A methionine on a loop of the target, a DUF1425 domain-containing protein, sat at the heart of this binding site, with strands and charged residues around it. Facing it was a helical minibinder of 79 residues. Every structure and binding effect described here was computed, and none was measured.

The target: MKTTLRTLLFVAAISLTACSNGVNPPKQPRADAYSPSQIHVDSEDLRRDTAVGIPVVTRDDSGNLVHVTLPIRSAINKELHIDYWVSFFDRNGQRLSKIQGQKTLLANTPDSIEFNSMSPRAADFQVDLRYSR

The starting binder: SMARQIRYMQRALRQQPEDSGMRELFDKMEKILDIAKKKPEELSDEEMAELEKEMGQGLSDEEKEQLEDFFLFLRRVKQ

Computed backbone of the complex, before any changes:
Amino acid sequence: MKTTLRTLLFVAAISLTACSNGVNPPKQPRADAYSPSQIHVDSEDLRRDTAVGIPVVTRDDSGNLVHVTLPIRSAINKELHIDYWVSFFDRNGQRLSKIQGQKTLLANTPDSIEFNSMSPRAADFQVDLRYSR
Amino acid sequence: SMARQIRYMQRALRQQPEDSGMRELFDKMEKILDIAKKKPEELSDEEMAELEKEMGQGLSDEEKEQLEDFFLFLRRVKQ
Repeated sequence: MKTTLRTLLFVAAISLTACSNGVNPPKQPRADAYSPSQIHVDSEDLRRDTAVGIPVVTRDDSGNLVHVTLPIRSAINKELHIDYWVSFFDRNGQRLSKIQGQKTLLANTPDSIEFNSMSPRAADFQVDLRYSR
Repeated sequence: SMARQIRYMQRALRQQPEDSGMRELFDKMEKILDIAKKKPEELSDEEMAELEKEMGQGLSDEEKEQLEDFFLFLRRVKQ
């Protein structure tokens, strides 16, 4: 059990040292770009109008909080207002915490959403996106 | 680093839903994080154990789980 968590931390740390400011989101929606288990986009309209990149996930040895930068942009020439929720889970799939936020994506501009776990036991997360109402 | 990990915890606490039902607990955690940032020597292992015991009085099982994870985090970042 602890070995799996430490292996994940080591891989995440190596990935961070290779990136300067994370990965830019793609310019257009990807049919297979969204990890099905981690990024849920709630509507066909939102999926068409946004482009989501691969999350940059880090955890260092000292604090063990998971930090995530999710690359995302408006894929259309229009400003978008997004609500999002993030659930963090332990290695057994039990939800440890849930956060929420709002983001305004400017037209044709690369951007990102940042969030963190509150528990050193966090092993995974899921993001739900929707248009703000 | 300790400063970065404290900033991560502060962000997570600020992003908690308003209706989580744990705002008072999270407010106390924010105060402890400020001490950890400004005067970490005041949070010895003994002081943290006493704080955890005191804060845990009267908490629900869900709140106690959050508190335990919080102090686990603090002990790790202080090392």

That methionine, Met118, met the binder's helix 1, which ran from the target's Asp60 to its Gln100. Helix 4 covered the target's Ser119, Pro120 and Arg121. Each round made replacements in the reference, meaning the best binder so far, beginning with the starting design.

## Round 1: Y8S, Q66L, R76Q

The binder's Tyr8 lay against the target's His67 and Asn116, Gln66 hydrogen-bonded to the Leu96 backbone, and Arg76 grazed Ser62, Asn64 and Pro120.

The short version: likely much worse binding. No reliable placement on the target emerged. Shrinking a tyrosine to serine may have removed important packing, though its effect could not be separated from the others.

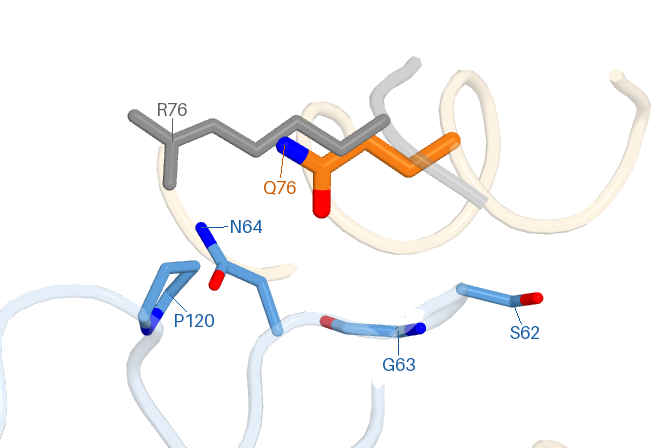
R76Q near target Ser62, Asn64 and Pro120, with the old side chain gray, the new one orange and target residues blue. These views use one predicted model apiece and draw its polar contacts as dashes; the description keeps to bonds found in a majority of the models.

## Round 2: Y8F, R11K, Q66M

Tyr8 and Gln66 changed again, now with Arg11, which formed a salt bridge to the target's Glu114 and a hydrogen bond to its Asn116.

When these replacements were modeled, the complex was destabilized. Phe8 kept the ring's packing and Lys11 the salt bridge, but the Asn116 bond disappeared. Met66 traded the Leu96 bond for contact with target Met118. The missing hydrogen bonds may explain the setback.

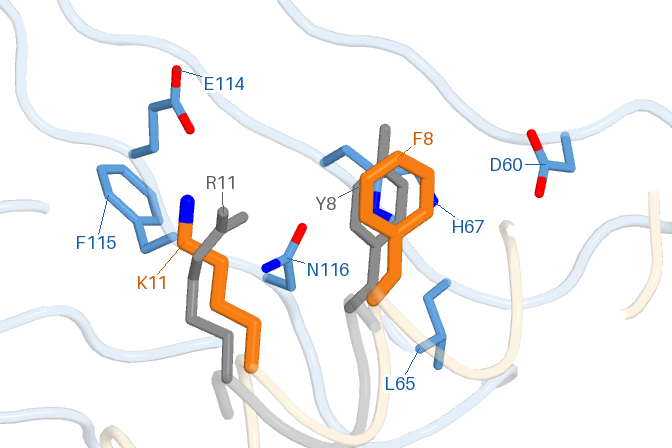
R11K and Y8F beside target His67, Glu114 and Asn116.

## Round 3: Q5N, A12N, L13M

In helix 1, Gln5 hydrogen-bonded to the target's Asp60 and Leu65 backbone. Ala12 rested against target Asn116 and Met118, and Leu13 also touched Met118.

The predicted outcome for engagement was a large loss, with no dependable binding mode. Asparagine may have been too short at position 5, or too bulky and polar at position 12.

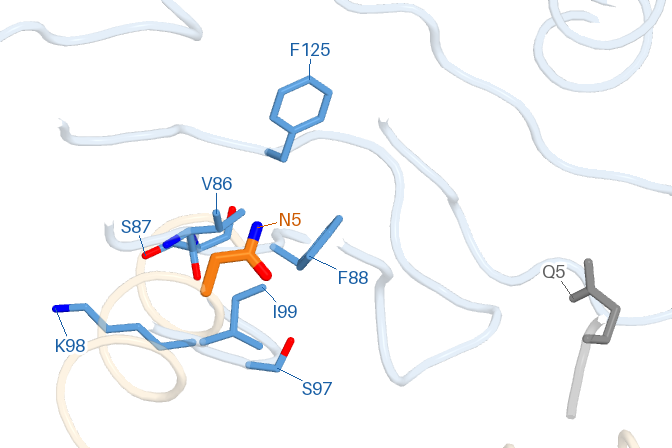
Q5N, with the variant laid onto the reference pose and target Phe88, Lys98 and Ile99 among the residues drawn.

## Round 4: R4V, F26T, D69S

Arg4 paired with the target's Asp60, and Phe26, in helix 2, leaned on its Met118. From helix 4, Asp69 hydrogen-bonded to target Ser119 and formed a salt bridge with Arg121.

With these in place, the binder was expected to bind far worse, and its position became uncertain. Removing charge pairs from both interface helices was a plausible cause, as was losing the aromatic ring.

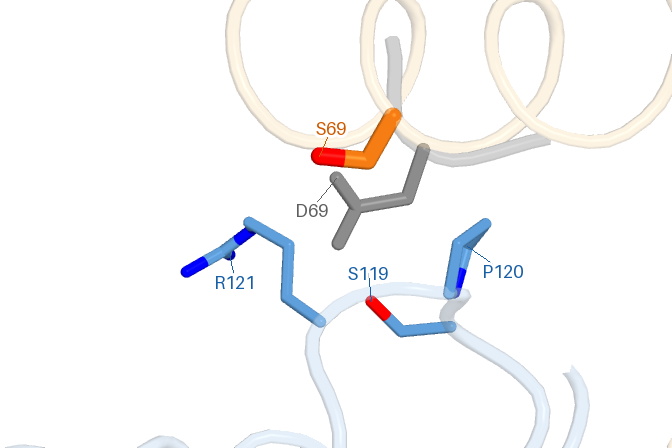
D69S, overlaid on the reference pose, by target Ser119, Pro120 and Arg121.

## Round 5: M9V, F73W, R76L

Met9 nestled against the target's Leu65 and Met118, and Phe73 against its Gly63, Leu65 and Pro120. Arg76 made only light contact nearby.

In short, the prediction was much weaker binding, without a trustworthy structure. A shorter valine and a larger tryptophan may have spoiled the fit around target Leu65, since hydrophobic packing depends on shape as well as greasiness.

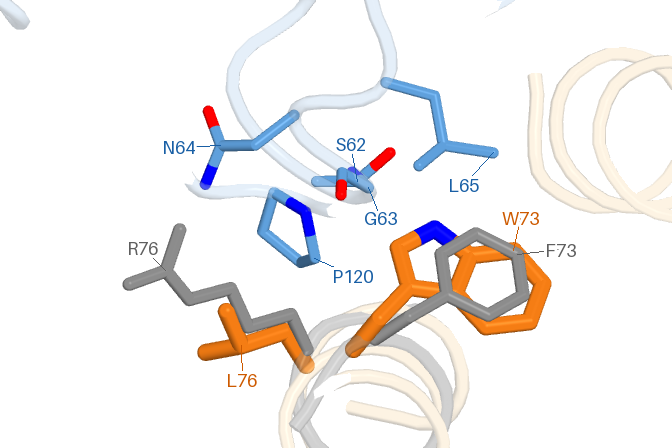
R76L and F73W on the reference pose, near target Gly63, Leu65 and Pro120.

## Round 6: S1E, Q15R, D69N

Ser1 brushed the target's Asp60 and Ser62. Gln15, at the end of helix 1, sat against target Ile99 and bonded backbone to backbone with Gln100. Asp69 held target Ser119 and Arg121.

Modeling these replacements strongly destabilized the complex and left its geometry unresolved. Asparagine keeps aspartate's shape without its charge, so the loss of that salt bridge may have contributed.

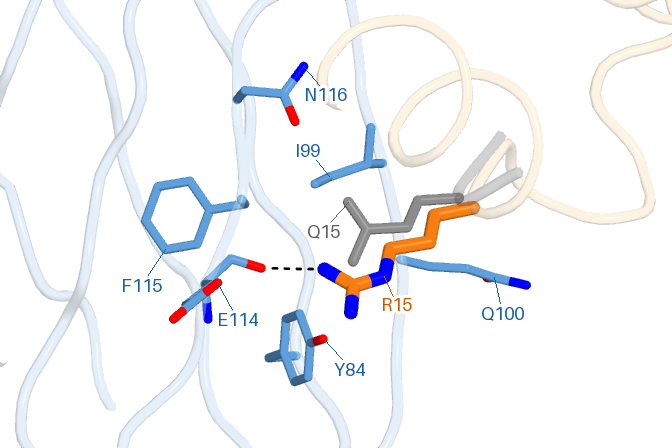
Q15R beside target Tyr84, Ile99 and Gln100.

## Round 7: Y8M, R11N, Q15N

These helix 1 positions faced the target's strands: Tyr8 at His67 and Asn116, Arg11 at Glu114 and Asn116, and Gln15 at Ile99 and Gln100.

The result for modeled engagement was a large loss. Met8 kept tyrosine's partners and added target Leu65 and a backbone bond to Asn116, while binder Pro17 reached Lys98. But Asn11 made no lasting contact, and Asn15 retained only the backbone bond. The asparagines were probably too short to do the old jobs.

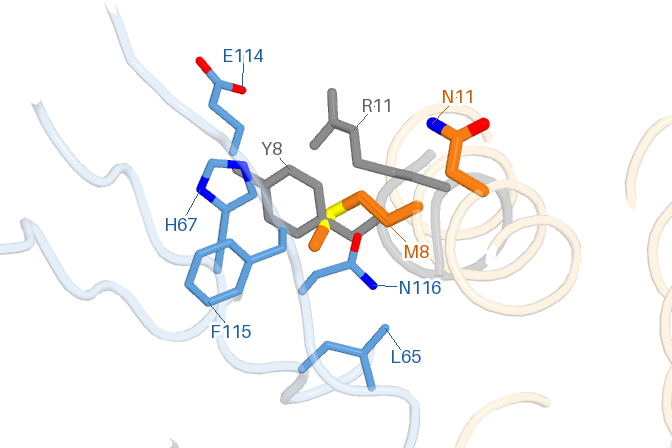
Y8M and R11N facing target Leu65, His67, Glu114 and Asn116.

## Round 8: Q5R, Y8H, D69S

Gln5 had bonded to the target's Asp60 and Leu65, Tyr8 had covered its His67 and Asn116, and Asp69 had engaged its Ser119 and Arg121.

Carrying these replacements, the binder was predicted to bind far worse and could not be placed reliably. D69S had also appeared in round 4, making the lost charge a suspect, though an unproven one.

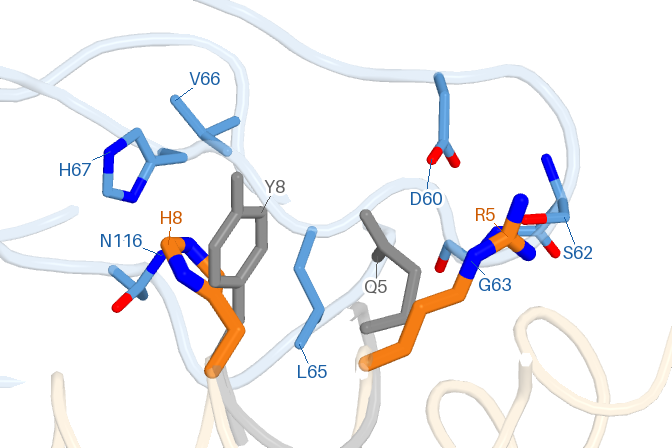
Q5R and Y8H on the reference pose, with target Asp60, Leu65, His67 and Asn116.

## Round 9: S1A, E65M, V77L

These binder residues only skimmed the target: Ser1 at Asp60 and Ser62, Glu65 at Gln94 and Arg121, and Val77 at Ser62 and Gly63.

The short version: better predicted binding. Met65 settled against target Leu96, while Ala1 and Leu77 stayed peripheral. The binder's Leu72 gained packing with Arg121 and its Arg76 with Pro120, although Ala12 lost Asn116. The new hydrophobic contact at Leu96 was an appealing explanation, but it was never tested alone. All three replacements were carried into the new reference.

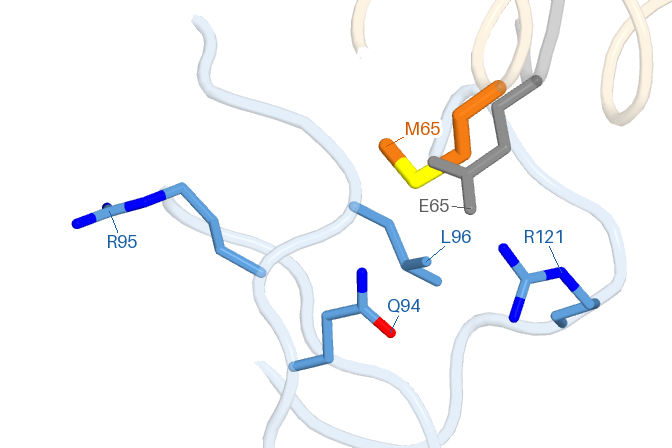
E65M near target Gln94, Leu96 and Arg121.

## Round 10: R4Q, Q15E, D69E

Arg4 and Asp69 formed salt bridges to the target's Asp60 and Arg121, respectively. Gln15 now hydrogen-bonded to target Tyr84 as well as meeting Ile99 and Gln100.

Once modeled, the complex was greatly destabilized, with no convincing arrangement. Keeping a negative charge at position 69 was not enough. Glutamate's extra length, or the altered charges in helix 1, may have been responsible.

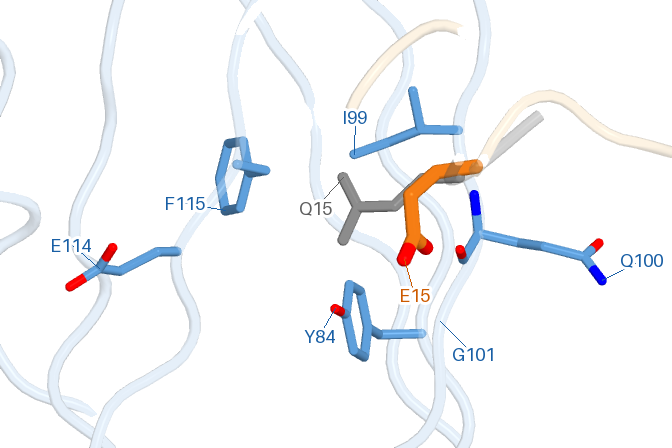
Q15E on the reference pose, beside target Tyr84, Ile99 and Gln100.

## Round 11: R4K, R11Q, L13K

Arg4 paired with the target's Asp60, Arg11 engaged its Glu114 and Asn116, and Leu13 lightly touched its Met118.

The computed outcome for engagement was a steep loss, and the new contacts could not be established. Glutamine cannot form arginine's salt bridge, and a charged lysine may have been unwelcome beside the target's methionine.

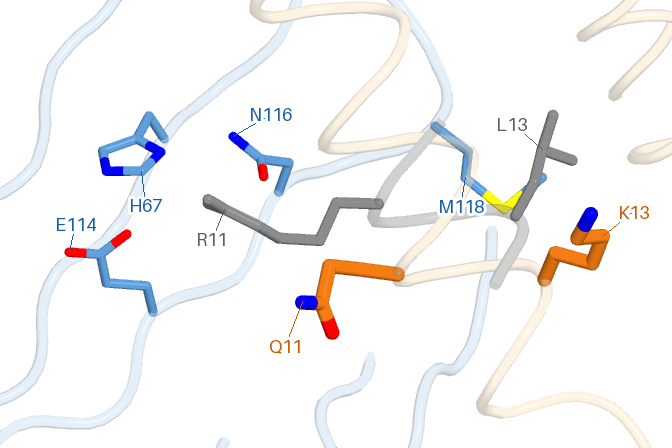
R11Q and L13K on the reference pose, near target Glu114, Asn116 and Met118.

## Round 12: A1V, Q66L, L77M

Ala1 and Leu77 grazed the target's Asp60 and Asn64, respectively, while Gln66 bonded to its Leu96 backbone.

With these in place, the binder was expected to bind worse. Leu66 only brushed Leu96, and Val1 and Met77 remained marginal. Binder Arg11 moved its hydrogen bond from Asn116 to His67, Tyr8 gained a backbone bond to Asn116, and Leu13 closed on Met118. Giving up the Leu96 bond may have mattered, but these mixed changes offered no clear explanation.

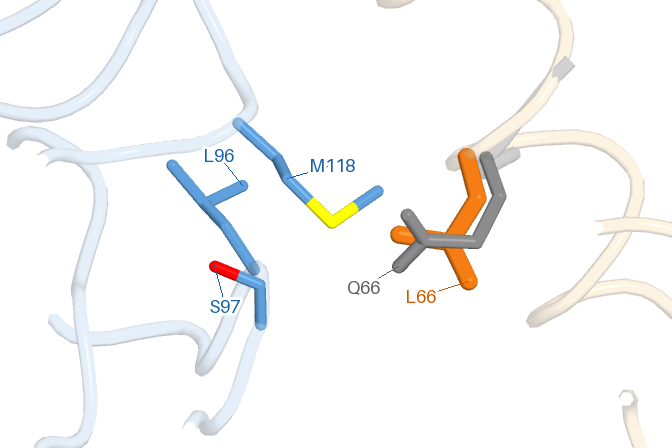
Q66L beside target Leu96, Ser97 and Met118.

## Round 13: Y8N, P17Y, Q66H

Pro17, in the loop after helix 1, rested on the target's Gln100. Tyr8 still covered target His67 and Asn116, and Gln66 still bonded to Leu96.

Put briefly, much worse binding was predicted, with no settled pose. Asparagine may have offered too little surface at position 8, and removing proline could have loosened the loop.

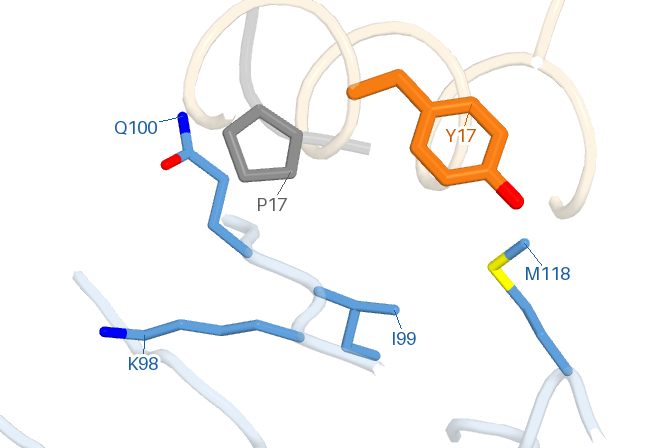
P17Y on the reference pose, near target Lys98, Ile99 and Gln100.

## Round 14: M9F, Q15K, D69P

Met9 touched the target's Leu65 and Met118, Gln15 its Tyr84, Ile99 and Gln100, and Asp69 its Ser119 and Arg121.

In the model, the complex was severely destabilized and lacked a credible structure. Proline removed the charge and may have distorted helix 4, although either helix 1 replacement could also have hurt.

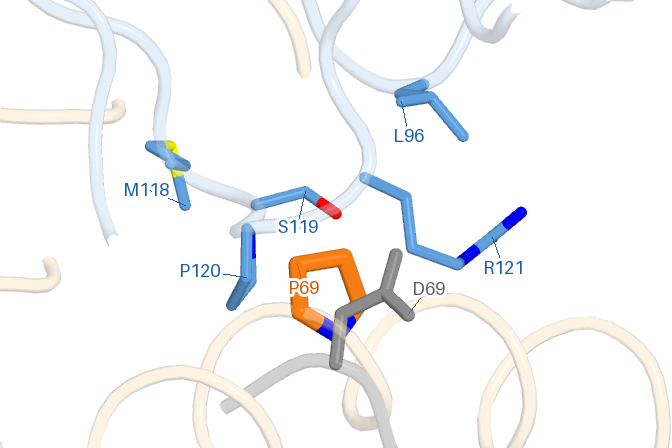
D69P on the reference pose, by target Ser119, Pro120 and Arg121.

## Round 15: Q66I, L72E, R76K

Along helix 4, Gln66 bonded to the target's Leu96 backbone, and Leu72 lay against its Pro120 and Arg121. Arg76 bonded to the backbone of target Gly63 and touched Asn64 and Pro120.

The predicted outcome for engagement was an improvement, and all three replacements joined the reference. Lys76 lay along target Gly63, Asn64 and Pro120, Glu72 kept Pro120, and Ile66 just reached Met118. Elsewhere in the binder, Tyr8 gained a backbone bond to Asn116 and Arg11 a bond to His67, while Phe26 eased away from Met118.

Glutamate may have suited the positive charge of nearby target Arg121, though no salt bridge appeared. The Leu96 hydrogen bond was evidently dispensable here, which weakened it as an explanation for earlier losses.

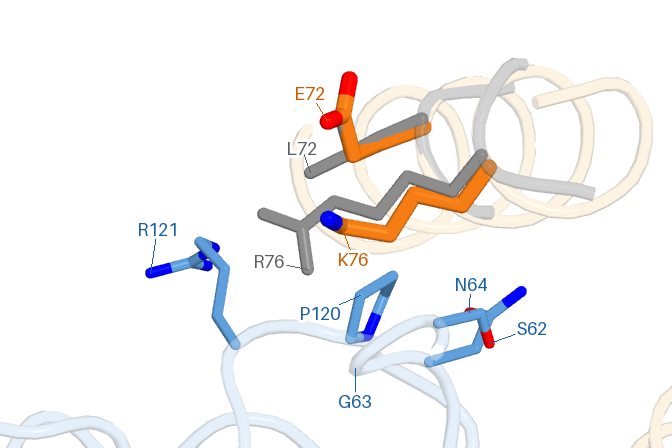
R76K and L72E against target Gly63, Asn64, Pro120 and Arg121.

## Round 16: A1S, Y8M, L77V

Ala1 and Leu77, lightly touching the target's Asp60 and Asn64, reverted to their starting identities. Tyr8 by now lay against target Leu65, His67 and Asn116.

So altered, the binder was predicted to bind worse. Met8 reproduced tyrosine's contacts, and Ser1 and Val77 stayed peripheral. However, binder Gln5 lost its bond to the Leu65 backbone and Phe73 its backbone bond to Asn64, each gaining packing instead. A small shift in seating may have caused the decline.

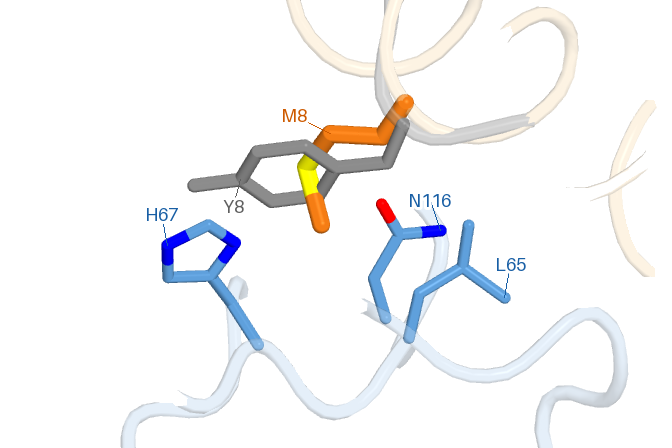
Y8M against target Leu65, His67 and Asn116.

## Round 17: Y8M, Q15S, S60N

Tyr8 was replaced again, alongside Gln15, the partner of target Tyr84, Ile99 and Gln100. The binder's Ser60, in a loop, had no persistent contact.

The short version: binding was expected to be far worse, and no clear pose emerged. Y8M had been compatible with a defined pose in rounds 7 and 16, so suspicion fell on the shortened side chain at position 15, without clearing S60N.

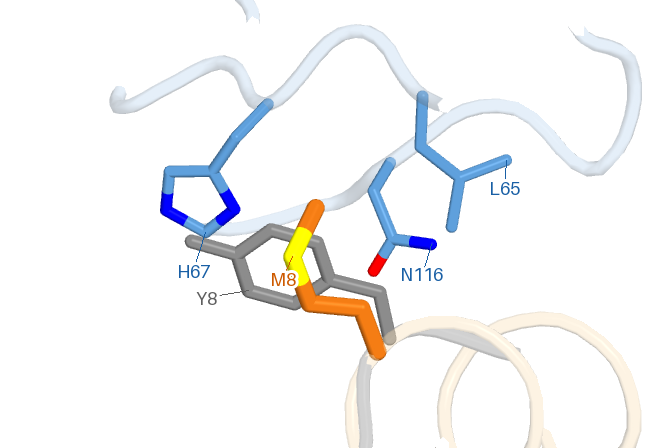
Y8M with target Leu65, His67 and Asn116 around it.

## Round 18: Q15R, F26S, E72N

Gln15 held the same target strand residues, Phe26 grazed the target's Met118, and Glu72 rested on its Pro120.

When this set was modeled, the complex was sharply destabilized, leaving the binder's placement in doubt. Arginine may have fitted poorly where glutamine sat, and losing Phe26 could have weakened the binder's own core.

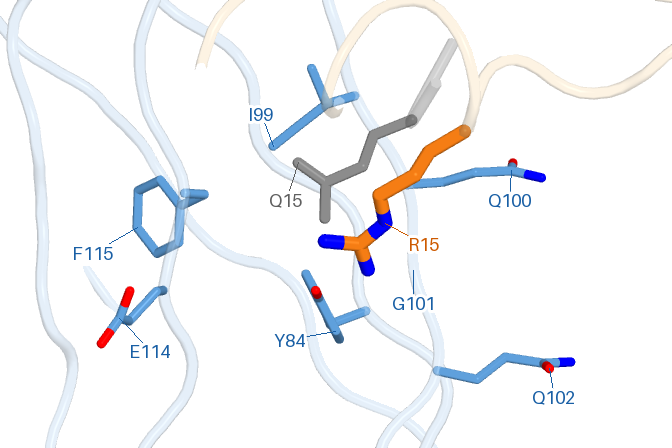
Q15R on the reference pose, near target Tyr84, Ile99 and Gln100.

## What this target wants

The best design was the reference from round 15, carrying S1A, E65M, Q66I, L72E, R76K and V77L. It was predicted to bind far better than the start, with a confidently modeled interface.

Its sequence: AMARQIRYMQRALRQQPEDSGMRELFDKMEKILDIAKKKPEELSDEEMAELEKEMGQGLSDEEKMILEDFFEFLRKLKQ

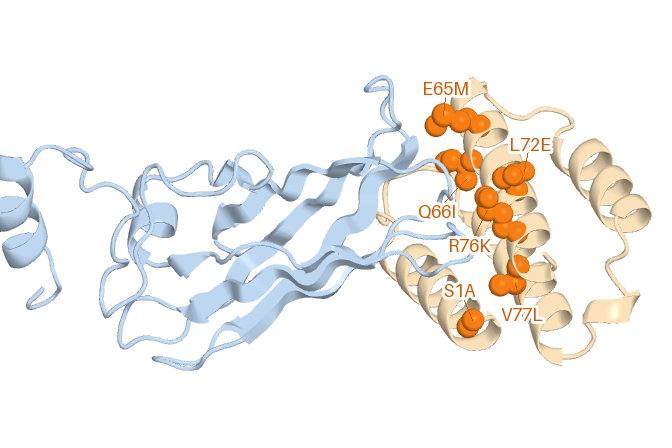
The final complex, with the target pale blue, the binder pale orange and side chains that differ from the start as orange spheres.

The predictions favored preserving the binding face of helix 1. That meant Gln5 for hydrogen bonds to target Asp60 and Leu65, a broad Tyr8 against His67 and Asn116, and flexible, hydrophobic Met9 with small Ala12 at Met118. It also meant a long, positive Arg11 for target Glu114 and a neutral, polar Gln15 for Tyr84, Ile99 and Gln100. On helix 4, they favored a short, acidic Asp69 at target Ser119 and Arg121, and an aromatic Phe73 against Leu65 and Pro120.

The predicted gains came around that core, in sets that put binder Met65 on target Leu96, and Glu72 and Lys76 by target Pro120. Because replacements came in groups, no single one was shown to be decisive. Still, every set that altered binder Gln5, Met9, Gln15 or Asp69 fared far worse, and the predictions argued against shortening the central side chains, changing their charge or crowding the hydrophobic patch.